# Swapping side chains on a minibinder for a LysR-type domain

How does a small protein grip a surface where aromatic rings lie beside positive charges and exposed backbone? Rings need nonpolar cover, while charges and backbone groups need polar partners or water. This is the problem posed by a site on an HTH lysR-type domain-containing protein from Thermofilaceae.

Target sequence: MVKISARTKLWLTANGKPLIGEGGYLLLKKIEEKGSLVKAAEELGVSYSFAWRYLQRVEKLLGKKVVESHRGGGERGGTSLTPEGRLLVQLYERARKLVERSIEEFVKGAPEL

Starting minibinder, 67 residues: QDEEVDFDPRGRAVLRVKLSVPEAERERLGRRFVRTYGEFAPKADAVEVRQVGDFVDYTLVNSAEPQ

Predicted complex (target, then binder):
Amino acid sequence: MVKISARTKLWLTANGKPLIGEGGYLLLKKIEEKGSLVKAAEELGVSYSFAWRYLQRVEKLLGKKVVESHRGGGERGGTSLTPEGRLLVQLYERARKLVERSIEEFVKGAPEL
Amino acid sequence: QDEEVDFDPRGRAVLRVKLSVPEAERERLGRRFVRTYGEFAPKADAVEVRQVGDFVDYTLVNSAEPQ
Repeated sequence: MVKISARTKLWLTANGKPLIGEGGYLLLKKIEEKGSLVKAAEELGVSYSFAWRYLQRVEKLLGKKVVESHRGGGERGGTSLTPEGRLLVQLYERARKLVERSIEEFVKGAPEL
Repeated sequence: QDEEVDFDPRGRAVLRVKLSVPEAERERLGRRFVRTYGEFAPKADAVEVRQVGDFVDYTLVNSAEPQ
């Protein structure tokens, strides 16, 4: 008996260009959790310069900031998400849930071979 | 520094490894690079390997695009 399943790859686009996929999503989530781009990059196993340039590219394509730096003003130096950055996380999660539900229904209805 | 990850002029993710690093370790670093950084390049479906001087570059590429 062979059970058939399916996998997908998901990324959001802006004007037909890739905006964020799973990597970008996880980076934003980790920034939100850690309050630090450096720590987020470390946790994901990517270089700081790559993560920073990646976010610059997202922001350029979107035309909006998705992260912001904090210092002096009552917080130690750090990084947090802007409202737009939080929205991207929410949109990715929403899209992912819809896809996951569809795959689950496919698997439930698939015969074993 | 024996390896480094950055973007090339076309915006593609590149792992650059010193040629002096043993081939088996370069391949291991290349596989780790694909697993980790591939999540940031959703349209990439292949890796281009090229020796450039004293380095070997692993570039995440979309095989449907030229070069």

All structures and all gains, losses and ties described here were computed, not measured. Every swap was in the binder, and each mutant was built from and compared with the current lead, the best design up to that point.

## 1. Glu39Lys

Glu39, in the binder's helix, sat near the target's like-charged Glu22 and made a backbone-to-backbone hydrogen bond with its Gly23. The predicted effect was roughly neutral for binding, so the starting design remained the lead.

Lysine kept the hydrogen bond and reached the target's Leu26. Relieving the charge repulsion apparently mattered little.

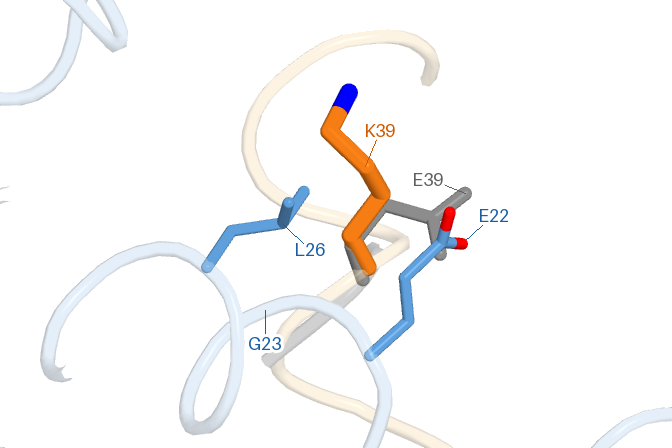
Glu39Lys beside target Glu22, Gly23 and Leu26, with the old side chain gray, the new one orange and target residues blue. In every panel, a dashed line is a polar contact in that particular model; the text counts only contacts that most of the models share.

## 2. Asp6Glu + Phe7Asn

In the binder's first strand, Asp6 formed a salt bridge with the target's Arg53, and Phe7 lay against its Phe50, Arg53, Tyr54 and Arg57. Under this mutant, interaction with the target was predicted to be strongly disfavored, and neither swap was kept.

Glu6 only grazed the target's Ser49, while Asn7 lost Tyr54 and Arg57. A small amide probably covers aromatic and arginine side chains poorly, though either swap could have contributed.

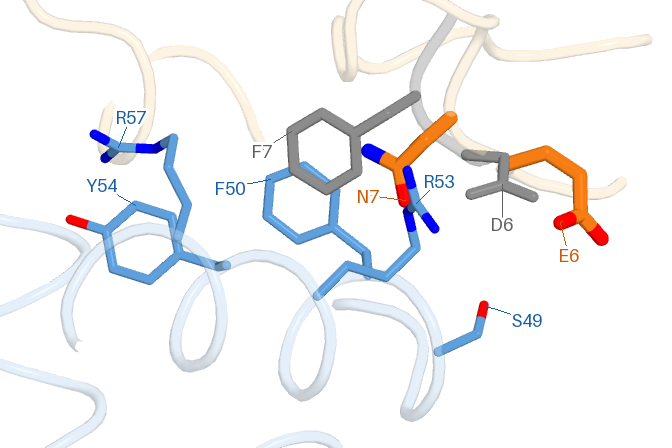
Asp6Glu + Phe7Asn with target Ser49, Phe50, Arg53, Tyr54 and Arg57.

## 3. Phe7Val + Ala13Gln

Phe7 covered that same patch, and Ala13, in the binder's second strand, touched the target's Phe50. The computed outcome was a large loss of binding, and the lead stood.

Gln13 still met Phe50, but Val7 had no lasting contact. Although not tested alone, valine seemed too short to replace the ring, however nonpolar it was.

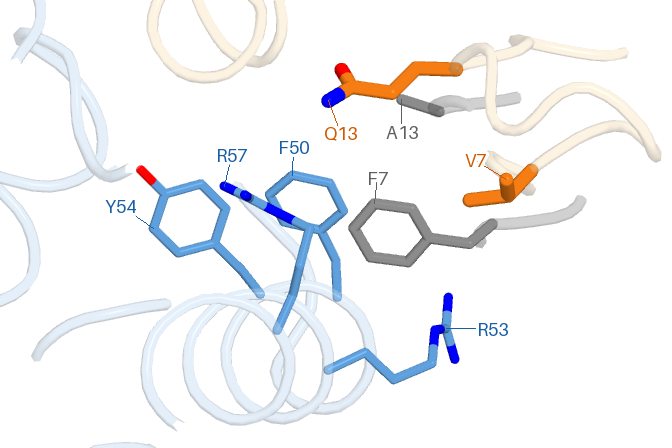
Phe7Val + Ala13Gln with target Phe50, Arg53, Tyr54 and Arg57.

## 4. Lys43Glu

Lys43, in a binder loop, rested against the target's Trp11 and Pro18. Carrying glutamate there, the binder was expected to attach more firmly, and this mutant became the lead.

Glu43 retained only Pro18, and binder Ala13 eased away from target Phe50, so the contacts did not explain the gain. Removing a positive charge from a loop near the target's Lys9 may have helped.

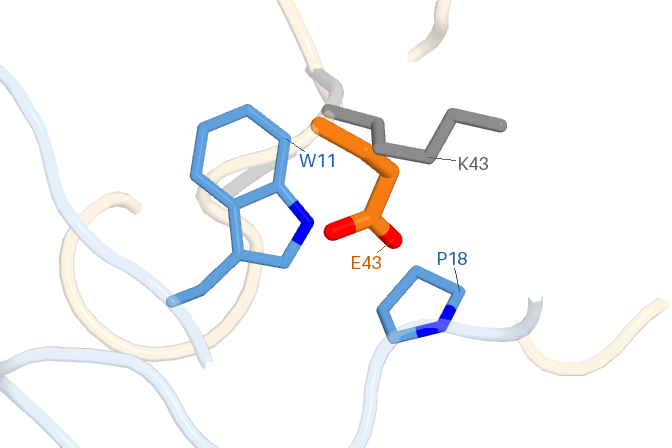
Lys43Glu with target Trp11 and Pro18.

## 5. Pro42Gly

In the same loop, Pro42 lay against the target's Trp11 and hydrogen-bonded through its backbone to Lys9. Relative to the current lead, the mutant was severely impaired in modelled binding and was dropped.

Glycine lost the hydrogen bond and only brushed Trp11 and Pro18, while binder Glu43 shifted from Pro18 to Trp11. Proline probably both stiffened the loop and gave the tryptophan a nonpolar partner.

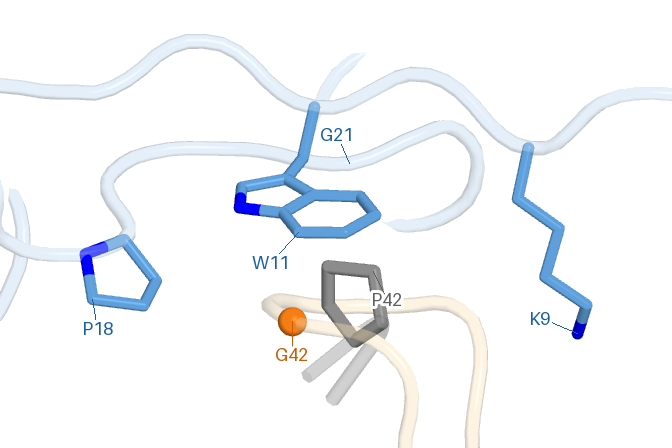
Pro42Gly with target Lys9, Trp11, Pro18 and Gly21.

## 6. Tyr37Val

From the binder's helix, Tyr37 contacted the target's Val46 and Phe50 and hydrogen-bonded to the backbone of its Ser47. The predicted effect was highly unfavorable for binding, leaving the lead unchanged.

Valine held only Phe50. Tyrosine's combination of a long-reaching ring and a hydroxyl likely suited this boundary between nonpolar side chains and open backbone.

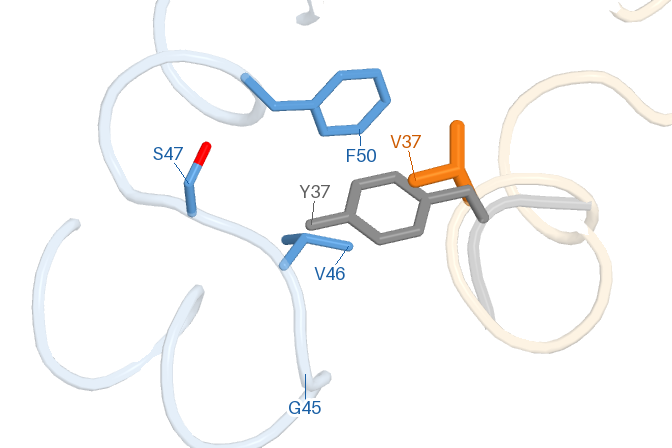
Tyr37Val with target Gly45, Val46, Ser47 and Phe50.

## 7. Asp6Glu

Asp6 still formed its salt bridge with the target's Arg53. With this swap alone, interaction was predicted to be disfavored, and the mutant was set aside.

Glu6 found no stable partner despite having the same charge. The broken bridge, or a poor fit of the longer side chain, may have been responsible. The milder loss here suggested that Phe7Asn had added to the damage in mutant 2.

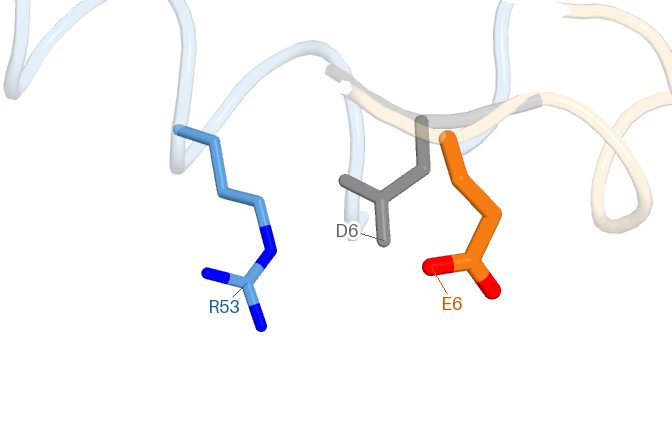
Asp6Glu with target Arg53.

## 8. Glu43Ile

Glu43 leaned on the target's Pro18. The computed outcome was a steep loss of binding, so glutamate stayed.

Isoleucine touched both Trp11 and Pro18 on the target, showing that added contact need not help. Perhaps this loop position preferred a flexible, polar side chain to a branched, nonpolar one.

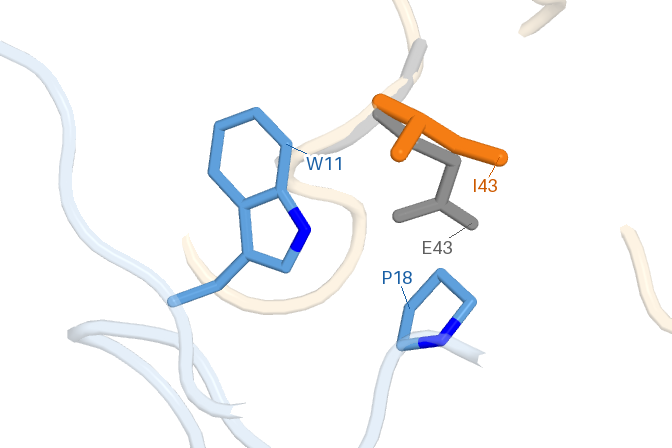
Glu43Ile with target Trp11 and Pro18.

## 9. Asp6Ser + Thr36Asn

Asp6 paired with the target's Arg53, and Thr36, in the binder's helix, sat against its Gly45. With both swaps, the binder was expected to attach more firmly, and it took over as the lead.

Asn36 added a hydrogen bond to the Gly45 backbone, and binder Glu43 regained target Trp11. Ser6 made no persistent contact, so the salt bridge was dispensable in this combination. The new hydrogen bond was a plausible source of the gain, but neither swap was isolated.

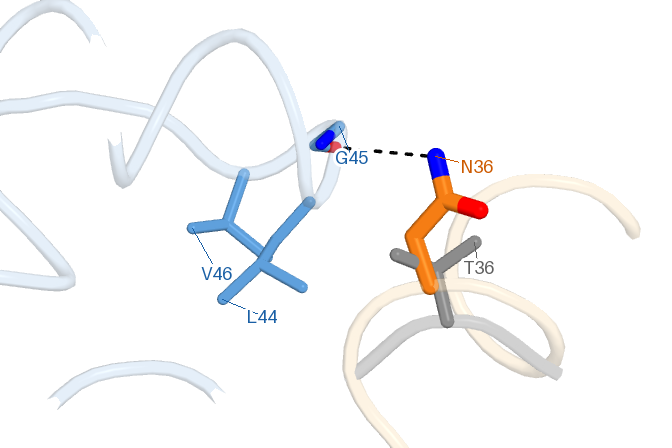
Thr36Asn with target Leu44, Gly45 and Val46.

## 10. Asn36Ile + Glu39Gly

Asn36 hydrogen-bonded to the target's Gly45, while Glu39 bonded to its Gly23 and sat near Glu22. Compared with the current lead, the mutant was essentially unchanged in modelled binding and was not adopted.

Ile36 merely skimmed target residues 44 to 46. Gly39 preserved the backbone bond without the charge repulsion, and binder Ala13 returned to target Phe50. Gains and losses may have cancelled, or the Asn36 bond may have counted for little.

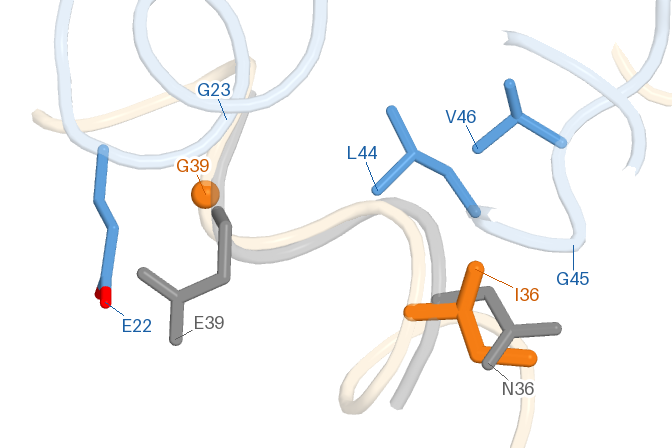
Asn36Ile + Glu39Gly with target Glu22, Gly23, Leu44, Gly45 and Val46.

## 11. Pro42Trp + Ala44Glu

Pro42 engaged the target's Lys9 and Trp11, and Ala44, in the same binder loop, lightly touched Lys9. The predicted effect was very unfavorable for binding, and both swaps were discarded.

The mutant could not be placed reliably on the target, so its contacts were unknown. Exchanging a compact, rigid proline for bulky tryptophan may have disrupted the loop, though Glu44 could have shared the blame.

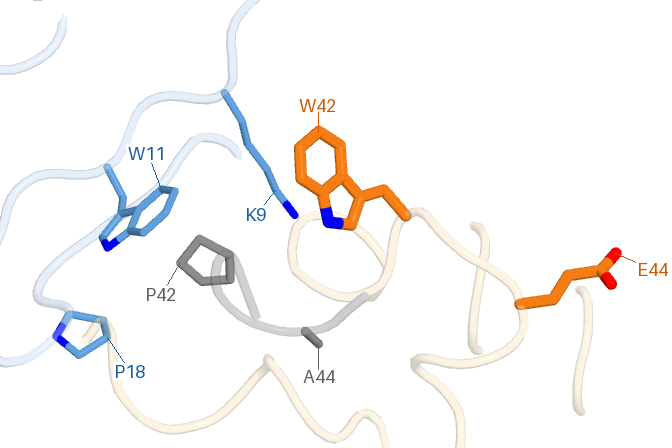
Pro42Trp + Ala44Glu laid onto the earlier design's pose, with target Lys9, Trp11 and Pro18.

## 12. Ala13Pro + Glu39Ile

Ala13 was scarcely in contact with the target's Phe50, and Glu39 remained near its Glu22. Under this pair of swaps, interaction was predicted to be favored, making the mutant the new lead.

Pro13 settled against Phe50, and Ile39 nestled against target Glu22 and Gly23 while keeping the backbone bond. Since removing the negative charge at 39 had brought no gain before, closer nonpolar fit at one or both positions was the likelier reason.

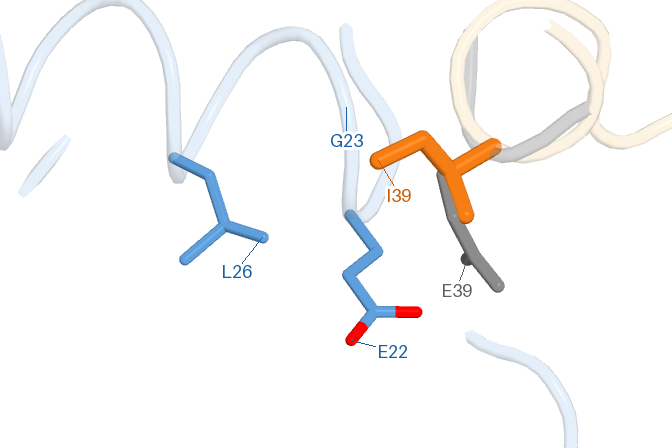
Glu39Ile with target Glu22, Gly23 and Leu26.

## 13. Glu4Gln

Glu4, in the binder's first strand, had no consistent contact with the target. The computed outcome was a loss of binding, and Glu4 was retained.

Gln4 made no such contact either, leaving the result unexplained by contacts. Longer-range attraction to the target's arginines was one possibility.

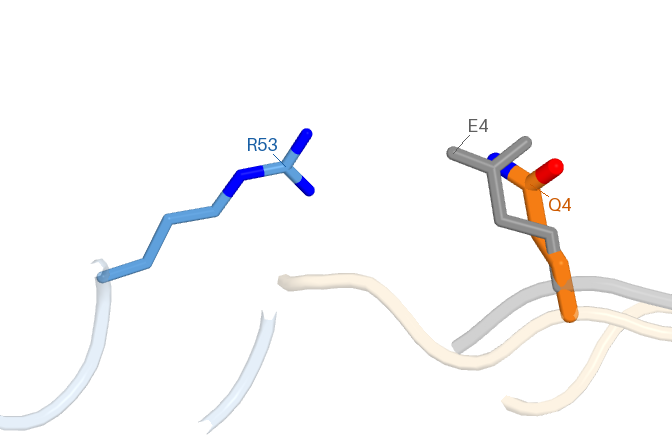
Glu4Gln with target Arg53.

## 14. Phe40Leu + Glu43Lys

Phe40 reached from the binder's helix to the target's Gly23, Gly24, Leu27, Phe50 and Tyr54, while Glu43 touched its Trp11 and Pro18. Carrying both swaps, the binder was expected to attach far less firmly, and the lead held.

No trustworthy bound arrangement emerged. Lys43 had been compatible with a well-defined interface in the starting design, which cast suspicion on leucine being too small for the space Phe40 filled. The reversal at 43 probably cost something too.

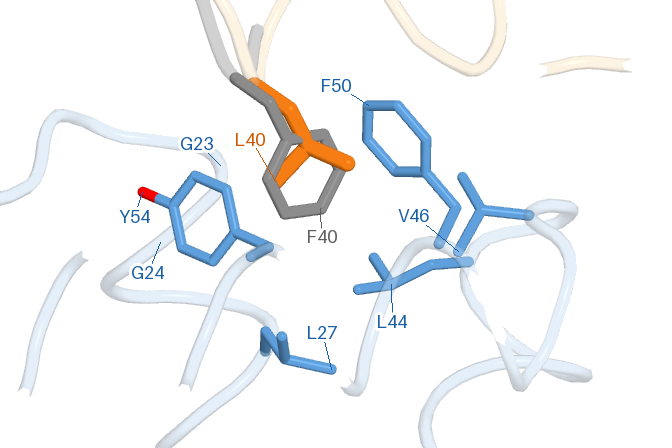
Phe40Leu with target Gly23, Gly24, Leu27, Val46, Phe50 and Tyr54.

## 15. Glu43Ser

Glu43 spanned the target's Trp11 and Pro18. Against the current lead, the mutant was impaired in modelled binding and went no further.

Serine hardly reached Trp11, and binder Phe40 lost target Gly24. A new backbone hydrogen bond from binder Ala44 to target Lys9 did not compensate. Polarity without length seemed insufficient here.

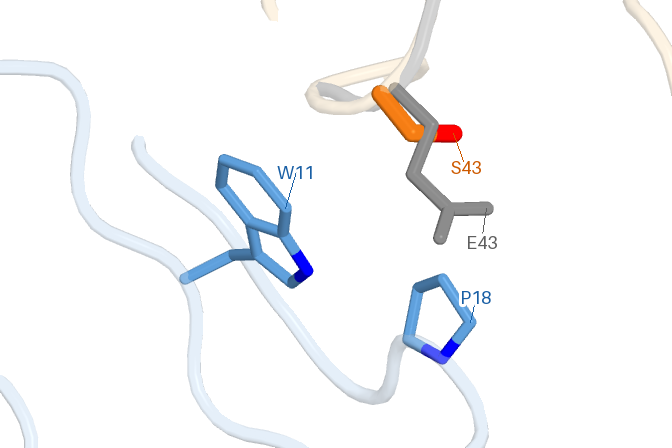
Glu43Ser with target Trp11 and Pro18.

## 16. Phe7Trp + Glu43Gln

Phe7 covered the target's Phe50, Arg53, Tyr54 and Arg57, and Glu43 lay along its Trp11 and Pro18. The predicted effect was about neutral for binding, so the lead was not replaced.

Trp7 kept the whole patch and added a hydrogen bond to the Phe50 backbone. Gln43 kept both partners, though binder Phe40 lost target Gly24. Each swap probably preserved the essential chemistry, unless opposing effects cancelled.

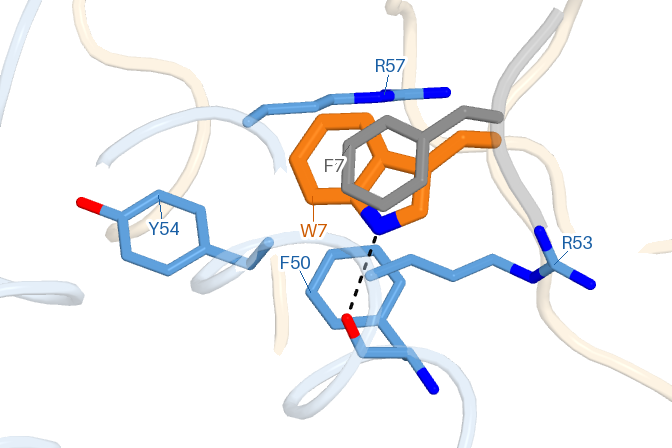
Phe7Trp with target Phe50, Arg53, Tyr54 and Arg57.

## The final design

The best design was mutant 12, carrying Asp6Ser + Ala13Pro + Thr36Asn + Glu39Ile + Lys43Glu. It was predicted to bind far better than the start, with a confidently modelled interface.

Final sequence: QDEEVSFDPRGRPVLRVKLSVPEAERERLGRRFVRNYGIFAPEADAVEVRQVGDFVDYTLVNSAEPQ

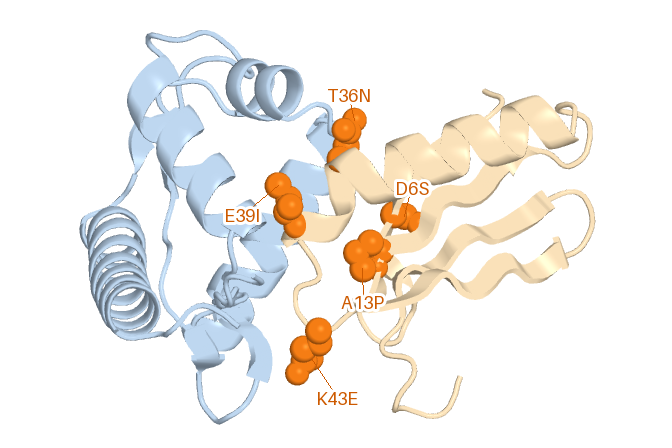
The whole final complex, with the target pale blue, the binder pale orange and side chains that differ from the start as orange spheres.

## What this target wants from a binder

The predictions favored aromatic side chains around the target's Phe50: a large ring at binder position 7, tyrosine at 37 and phenylalanine at 40. Every mutant that shrank one of these fared much worse, although only Tyr37 was tested alone. Binder Val5 and Pro13 completed the cover of Phe50.

Beside the target's Trp11, they favored proline at binder position 42 and a long, polar, non-positive side chain at 43. Glutamate did best as a single swap, and glutamine appeared tolerable. Glycine at 42 and lysine, isoleucine or serine at 43 were choices to avoid.

The edges were more forgiving. Binder position 39 kept its backbone bond to target Gly23 with every side chain tried. Ile39 with Pro13, and Asn36 with Ser6, were favored as pairs. The salt bridge from binder position 6 was optional, but the predictions argued against glutamate there and against replacing the binder's Glu4 with glutamine.